# Minibinder design against a probable Brix domain protein

The target was a probable Brix domain-containing ribosomal biogenesis protein from a Thermoproteota archaeon.

Target sequence: MILITTSRRPTQRIRSFIKDLARSIPNAVKRNRGKASTEDLCIEAVARGLPRVLIVERWKGNPGMLRFILAAPRLCEQIRTAFILKGITLSREIGLKSRRKTDKRELIIAAPSNAGKESQTLCEELAFCLGEHIAVEHINISRKPEGYEEYSVLALTAWNQGWKFTFYDGETWDETGPRFTIKGVWTFGKA

Starting binder: MTYIELIELVLENPELKEAVRNGFSSDADFAKDFKQFAAENGLEYRFADGQAKAAARQLVDVAER

Structure prediction before any mutation:
């Protein structure tokens, strides 16, 4: 599904964040950035059958942005929408001990029906960035939903002071983390 | 077909590339416009529910490279 890496010279906090993301996102591969160029990342992603690259950008020691690349044999293209981060919470900071990589095959995004049109649009943009087949579902996250046992669920949990997300195991309904809050979007290119 | 295969087909076919540039004129109707475009060009591709707008906009960006 997706190759997950950092900007160059990441902090340990950012390395921990991409490790947590790769554990909760089905078919995700964590890749240490090292000296890899964006083109190098695309070549590796294509070789692994991964049509997306996520880069977690650093700003003044913090995770500052989620940006996504569309990777194909003849294309290494910045996806126009990127997500400006307000903050993150690592899985260990939620009180979750070291967790194994998810055994779920699919990811869905849960967007509560009362979160409004702007939240729905944000979730749809995020779904496209993560993978072409990721649905956005209206799911009540206050209790285990029926029929999502094969999914890792990326849930929108708050939208007043930015858009707050976390992950749930669809089978057990345990929170797996990490948490992250999007405060805005950035549009690349000539849009 | 996959979205990547669609991207590659557009990049390989100048007529499709031009049709993409011209065919998506309204943000409100991207899903509708793409369905018609796919039918007119014999393409067997369907966006996931809720992704049509983002995917179509990105396809235009690729076609304009």
């Amino acid at each position: 599904m997706i190759l997950i890496t950092t900007s160059r010279r990441p902090t340990q906090r950012i390395r921990s964040f991409i490790k947590d993301l790769a554990r909760s996102i089905p078919n995700a591969v964590k890749r240490n950035r090292g000296k890899a160029s964006t083109e190098d990342l695309c070549i590796e992603a294509v070789a692994r059958g991964l049509p997306r690259v996520l880069i977690v950008e650093r700003w003044k020691g913090n995770p500052g942005m989620l940006r996504f690349i569309l990777a194909a044999p003849r294309l290494c293209e910045q996806i126009r929408t990127a997500f400006i981060l307000k903050g993150i919470t690592l899985s260990r900071e939620i009180g979750l001990k070291s967790r194994r990589k998810t055994d779920k095959r699919e990811l869905i995004i849960a967007a509560p029906s009362n979160a409004g049109k702007e939240s729905q649009t944000l979730c749809e943009e995020l779904a496209f960035c993560l993978g072409e087949h990721i649905a956005v579902e209206h799911i009540n996250i206050s209790r285990k939903p029926e029929g999502y046992e094969e999914y890792s669920v990326l849930a929108l949990t708050a939208w007043n002071q930015g858009w707050k997300f976390t992950f749930y195991d669809g089978e057990t309904w345990d929170e797996t983390g990490p948490r992250f809050t999007i405060k805005g979007v950035w549009t690349f290119g000539k849009a | 077909m996959t979205y990547i295969e669609l991207i590659e087909l557009v990049l390989e076919n100048p007529e499709l590339k031009e049709a993409v540039r011209n065919g998506f004129s309204s943000d409100a109707d991207f899903a509708k416009d793409f369905k018609q475009f796919a039918a007119e060009n014999g393409l067997e591709y369907r966006f996931a529910d809720g992704q049509a707008k983002a995917a179509a906009r990105q396809l235009v960006d690729v076609a304009e490279r």

All structures and binding outcomes described here were computed, not measured.

## Leu11Ala, Ala48Ser and Ala55Leu

For predicted binding, these replacements were neutral, and the starting design remained the incumbent. Ala11 nearly lost touch with target Leu75, while Ser48 traded packing against target His133 for a hydrogen bond to target Glu124. Leu55 met only target Phe128, as alanine had.

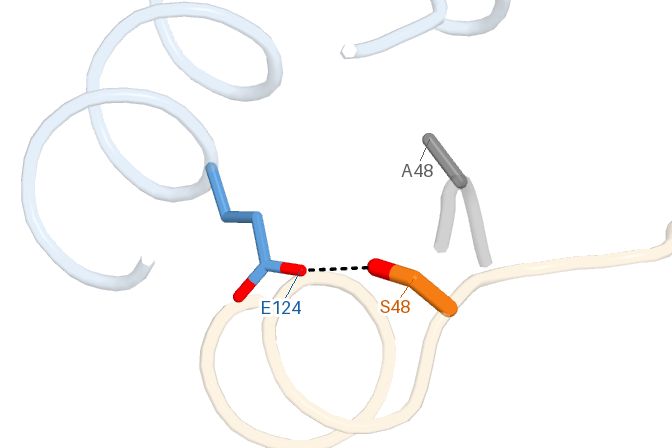
Ala48Ser beside target Glu124, with the old binder overlaid on the new pose (old side chain gray, new orange, target blue). The close-ups each come from a single predicted structure, whose polar contacts are dashed; the discussion ignores those that don't recur across predictions.

## Leu11Ala, Glu12Gln and Glu64Asp

Versus the incumbent, this mutant was predicted to be much the stronger binder, and took its place. On the first helix, Gln12 exchanged a salt bridge with target Arg74 for a hydrogen bond to its backbone, possibly fixing that loop more precisely. Asp64 made no lasting contact. Binder Glu8 also bonded to that backbone, but had done so in the neutral mutant, which shared Leu11Ala. The gain therefore probably involved Gln12 or Asp64.

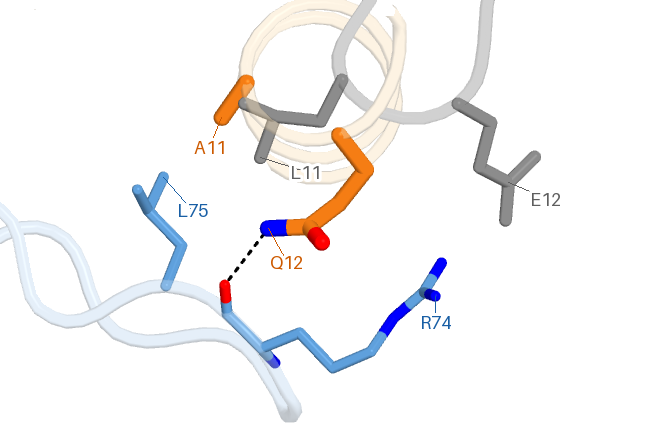
Glu12Gln and Leu11Ala with target Arg74 and Leu75.

## Thr2Ala and Ile4Met

With these replacements applied, predicted binding was sharply reduced, and no reliable pose emerged. Thr2 had only grazed target Glu132, whereas Ile4 had nestled against target Pro51, Leu70, Ala71 and Ala72. Longer, more flexible methionine may have fitted poorly, or losing threonine may have loosened the start of the helix.

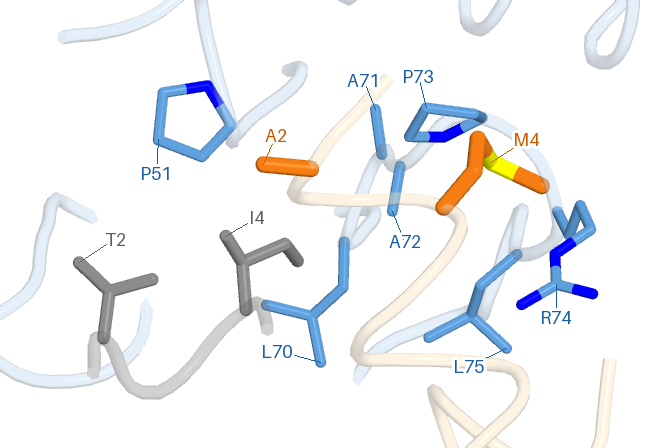
Ile4Met and Thr2Ala overlaid on the earlier pose, near target Pro51 and Leu70 through Leu75.

## Tyr3Asn, Ile7Tyr and Gln12Trp

This mutant was computed to bind far more weakly than the incumbent and could not be placed reliably. Tyr3 had covered target Leu70, Phe128 and Glu132, and Ile7 had lain against target Leu70 and Leu75. Small, polar asparagine could have left that surface exposed, while the two new aromatic rings risked crowding the interface.

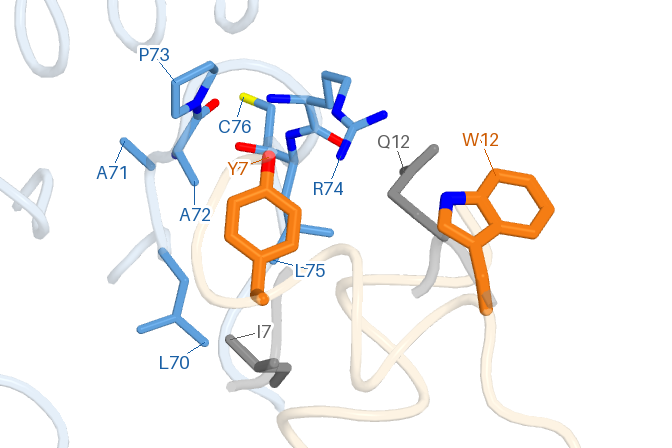
Ile7Tyr and Gln12Trp overlaid on the earlier pose, beside target Leu70 through Cys76.

## Ile7Val, Gln12Trp and Tyr45Phe

Here the binder ended up with about the same predicted binding, so the incumbent stayed. Val7 still reached both target leucines, and Trp12 kept the packing and backbone bond with target Arg74. Phe45 lacked the hydroxyl that had bonded to target Glu132. Since Trp12 was tolerated, the preceding loss more likely came from Asn3 or Tyr7.

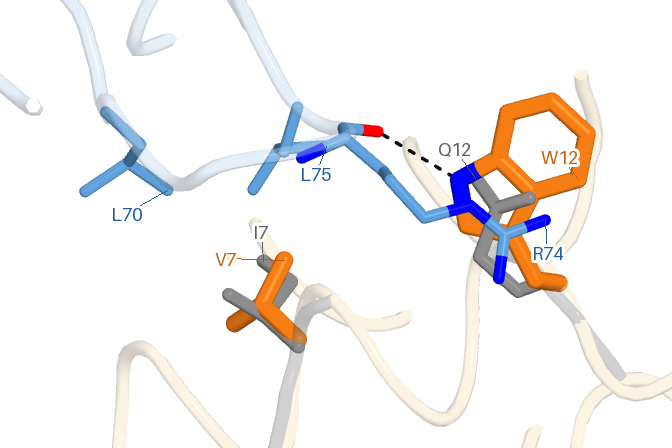
Ile7Val and Gln12Trp with target Leu70, Arg74 and Leu75.

## Thr2Ser and Arg57Val

Had these replacements been adopted, the predicted grip on the target would have been far weaker. The pose became uncertain. Arg57, on the fourth helix, had formed a salt bridge with target Glu125 and rested against target Arg80 despite their like charges. Short, uncharged valine could probably supply neither interaction, although Ser2 may also have contributed.

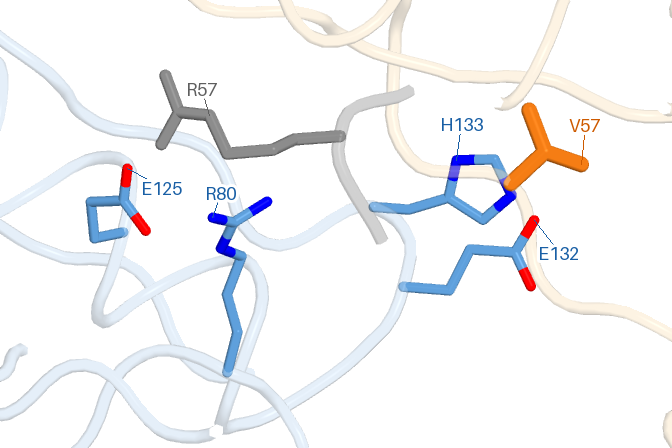
Arg57Val overlaid on the earlier pose, with target Arg80 and Glu125.

## Asp27Glu, Gln51Glu and Asp64Glu

For predicted binding, this combination was highly detrimental and left no dependable pose. Binder positions 27 and 64 had made no stable target contact, but Gln51 had hydrogen-bonded to the backbone of target Ala127, Gly131 and Ile134. Glutamate cannot donate such bonds, and its charge was plausibly unwelcome near target Glu124 and Glu132.

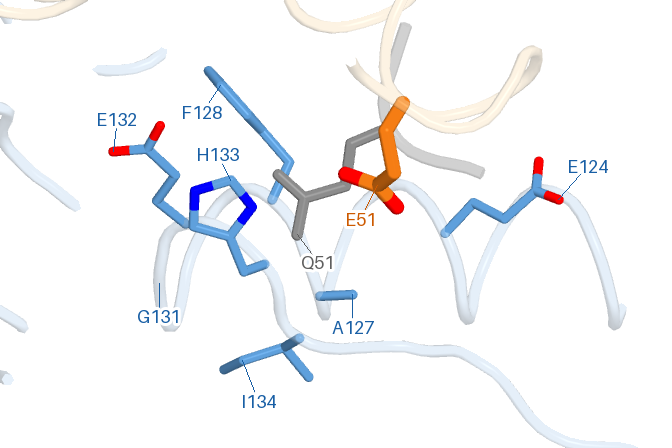
Gln51Glu overlaid on the earlier pose, among target Glu124, Ala127, Gly131, Glu132 and Ile134.

## Ala48Leu, Arg57His and Gln58Asp

Against the incumbent, this mutant was modelled as much the weaker binder, with no credible pose. Ala48 had been marginal, but Gln58 had bonded to target Glu77 and the backbone of target Gln78 and Arg80. Aspartate, shorter and negative, was unlikely to reproduce that network, and His57 probably forfeited the salt bridge to target Glu125.

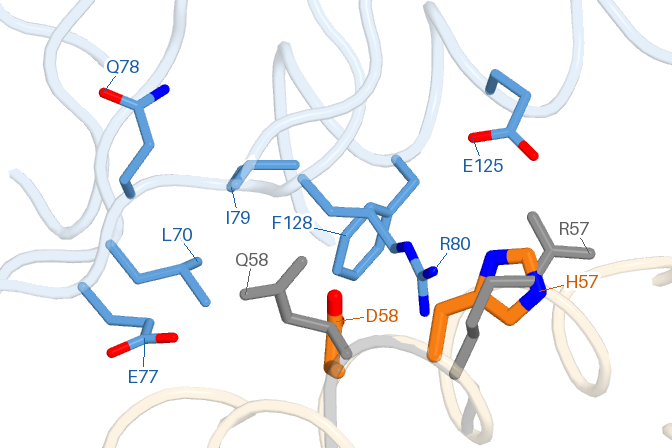
Gln58Asp and Arg57His overlaid on the earlier pose, with target Glu77 through Arg80 and Glu125.

## Glu8Arg and Arg57Lys

With this pair applied, computed binding fell steeply. The binder adopted a different pose in which neither new residue held the target. Glu8 had lain against target Ala72, Arg74 and Leu75 and bonded to the Arg74 backbone, so reversing its charge may have repelled that loop.

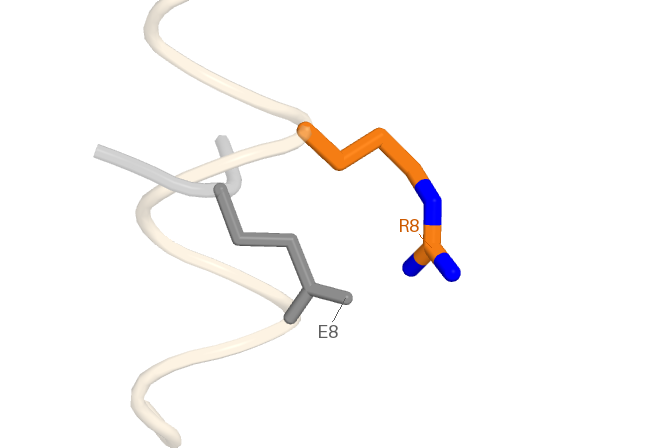
Glu8Arg, with the old binder overlaid on the new pose and no target residue close enough to draw.

## Ala54Leu and Arg57Lys

This mutant was predicted to bind more strongly and became the incumbent. Ala54 had touched only target Phe128, whereas leucine also reached target Arg80, Thr81 and Glu125, apparently filling spare room. Lys57 still leaned on Arg80 but lost the bridge to Glu125. Nearby, binder Phe47 gained packing on target Phe128 and Glu132. The tolerance of Lys57 here pointed to Arg8 as the likelier cause of the previous loss.

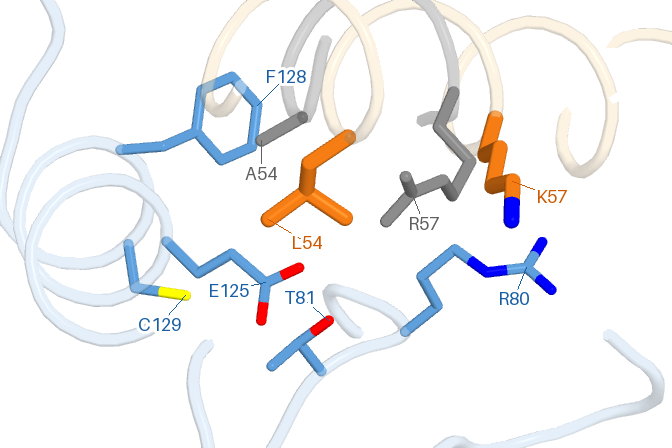
Ala54Leu and Arg57Lys with target Arg80, Thr81, Glu125 and Phe128.

## Tyr45Gln and Lys57Gln

After these replacements, the binder ended up with far worse predicted binding. The pose shifted, and Gln57 left target Arg80 for target Ala191. Gln45 made no lasting contact, though tyrosine had contributed little there. The first helix lost hydrogen bonds to target Glu132 and Arg74, suggesting that the disturbance spread across the interface.

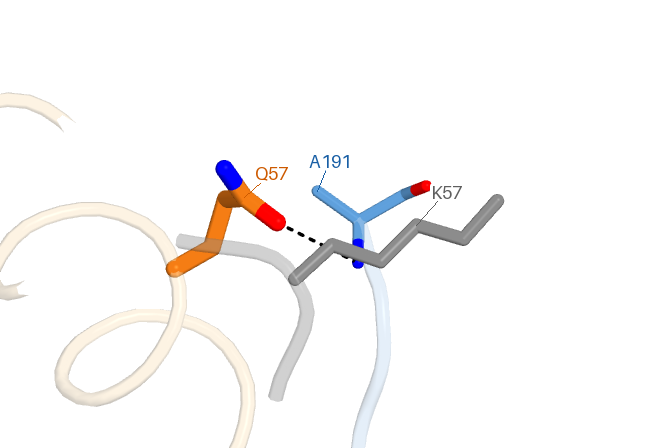
Lys57Gln beside target Ala191, with the old binder overlaid on the new pose.

## Thr2Ala, Phe47Val and Gln58Tyr

Adopting this set would have left the target much more weakly held, according to the prediction. Ala2 grazed target Glu132 as before, but Val47 no longer reached target Phe128. Tyr58 packed against target Leu70, Ile79 and Phe128 while surrendering the backbone bonds to target Gln78 and Arg80. Extra nonpolar contact seemingly could not offset those losses.

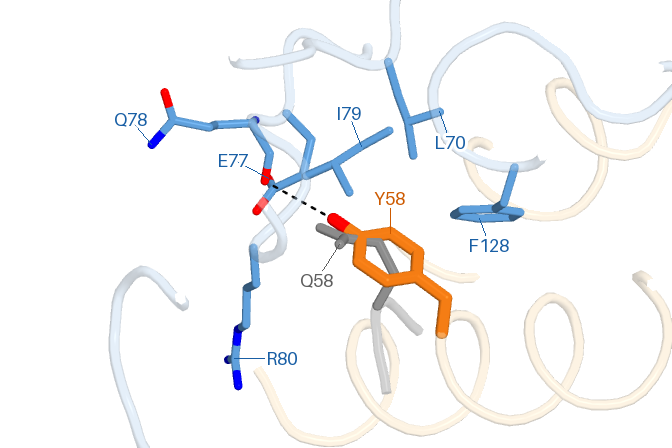
Gln58Tyr with target Leu70, Gln78, Ile79, Arg80 and Phe128.

## Ile4Val, Gln58Lys and Arg65Asn

These replacements were strongly detrimental to predicted binding and gave no trustworthy pose. Valine offered less bulk to the patch around target Pro51, lysine lacked the amide that had bonded to the target backbone, and Asn65 could not keep the salt bridge to target Glu77. Any of these could have mattered.

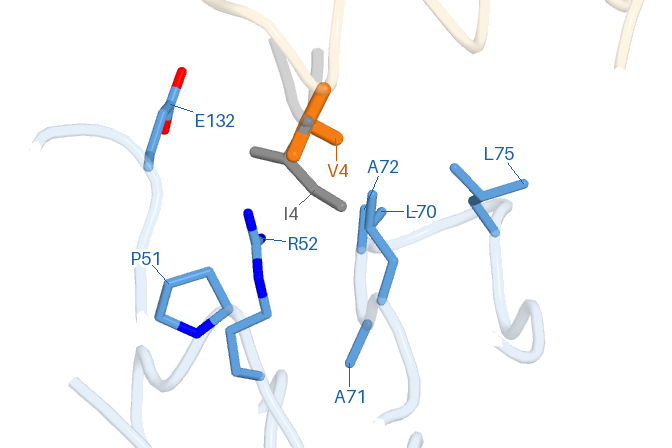
Ile4Val with target Pro51, Leu70, Ala71 and Ala72.

## Tyr45Ser, Gln51Val and Leu54Met

Versus the incumbent, this mutant was predicted to be about equally good and was not carried forward. Ser45 made no lasting contact. Val51 preserved packing on target Glu124 and Phe128, and Met54 retained target Arg80 and Phe128. Valine's acceptance suggested that charge, more than lost hydrogen bonds, had been the likely difficulty with Glu51.

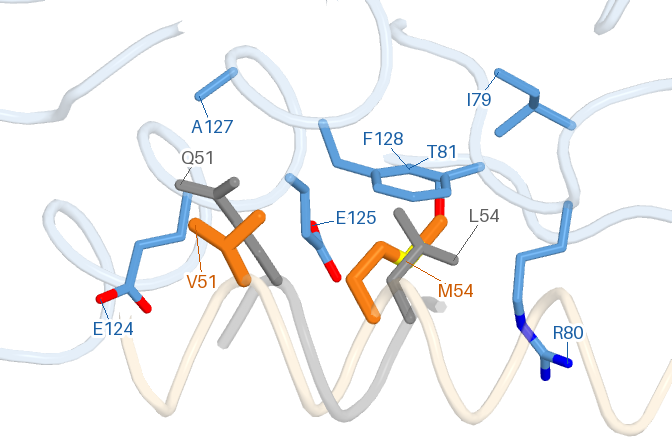
Leu54Met and Gln51Val with target Arg80, Glu124 and Phe128.

## Tyr3Phe, Leu9Lys and Lys35Arg

With these replacements applied, predicted binding was enhanced, and the mutant became the incumbent. Phe3 kept its contact with target Phe128 and its backbone bond to target Glu132, while its ring traded packing on Glu132 for target Leu70. Dropping the hydroxyl may have suited this hydrophobic surface. Lys9 and Arg35 made no stable target contact, but indirect effects could not be excluded.

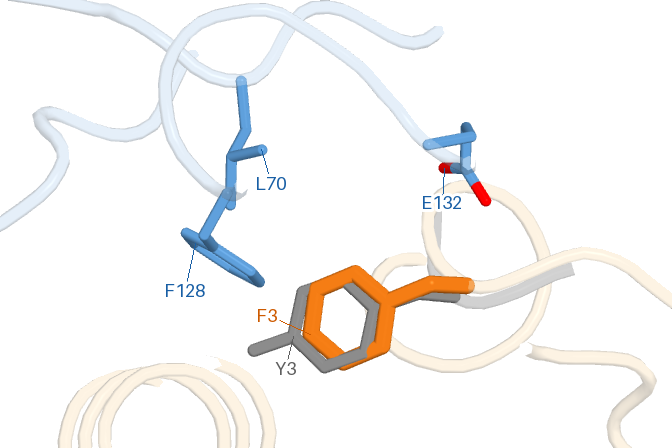
Tyr3Phe with target Leu70, Phe128 and Glu132.

## The resulting design

The best design carried Tyr3Phe, Leu9Lys, Leu11Ala, Glu12Gln, Lys35Arg, Ala54Leu, Arg57Lys and Glu64Asp. It had a confidently modelled interface and was predicted to bind far better than the start.

Final binder: MTFIELIEKVAQNPELKEAVRNGFSSDADFAKDFRQFAAENGLEYRFADGQAKLAAKQLVDVADR

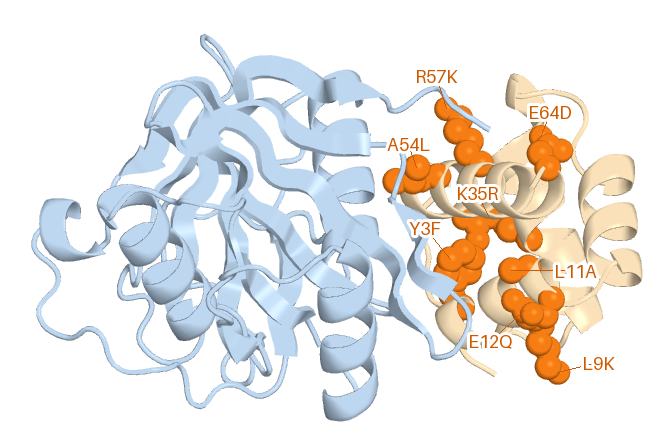
The final complex, with the target pale blue, the binder pale orange and side chains differing from the start as orange spheres.

## What the predictions favored

The binder's first and fourth helices carried most of the interface. Against target Leu70, Leu75 and Phe128, the predictions favored an aromatic at binder position 3, isoleucine at 4, a branched aliphatic residue at 7, and leucine or methionine at 54. Target Arg74 was best met by Glu8 and a neutral hydrogen-bonding residue at 12. Binder Gln58 bonded to the target backbone, with Asp61 and Arg65 pairing with target Arg80 and Glu77. Binder position 57 favored a long, basic side chain and 51 an uncharged one, while 45 was permissive.

The changes to avoid were a positive charge at binder position 8, a negative charge at 51, a small polar residue at 3, added bulk at 7, and replacement of Ile4 or Gln58. Because every mutant combined replacements, these preferences remained inferences.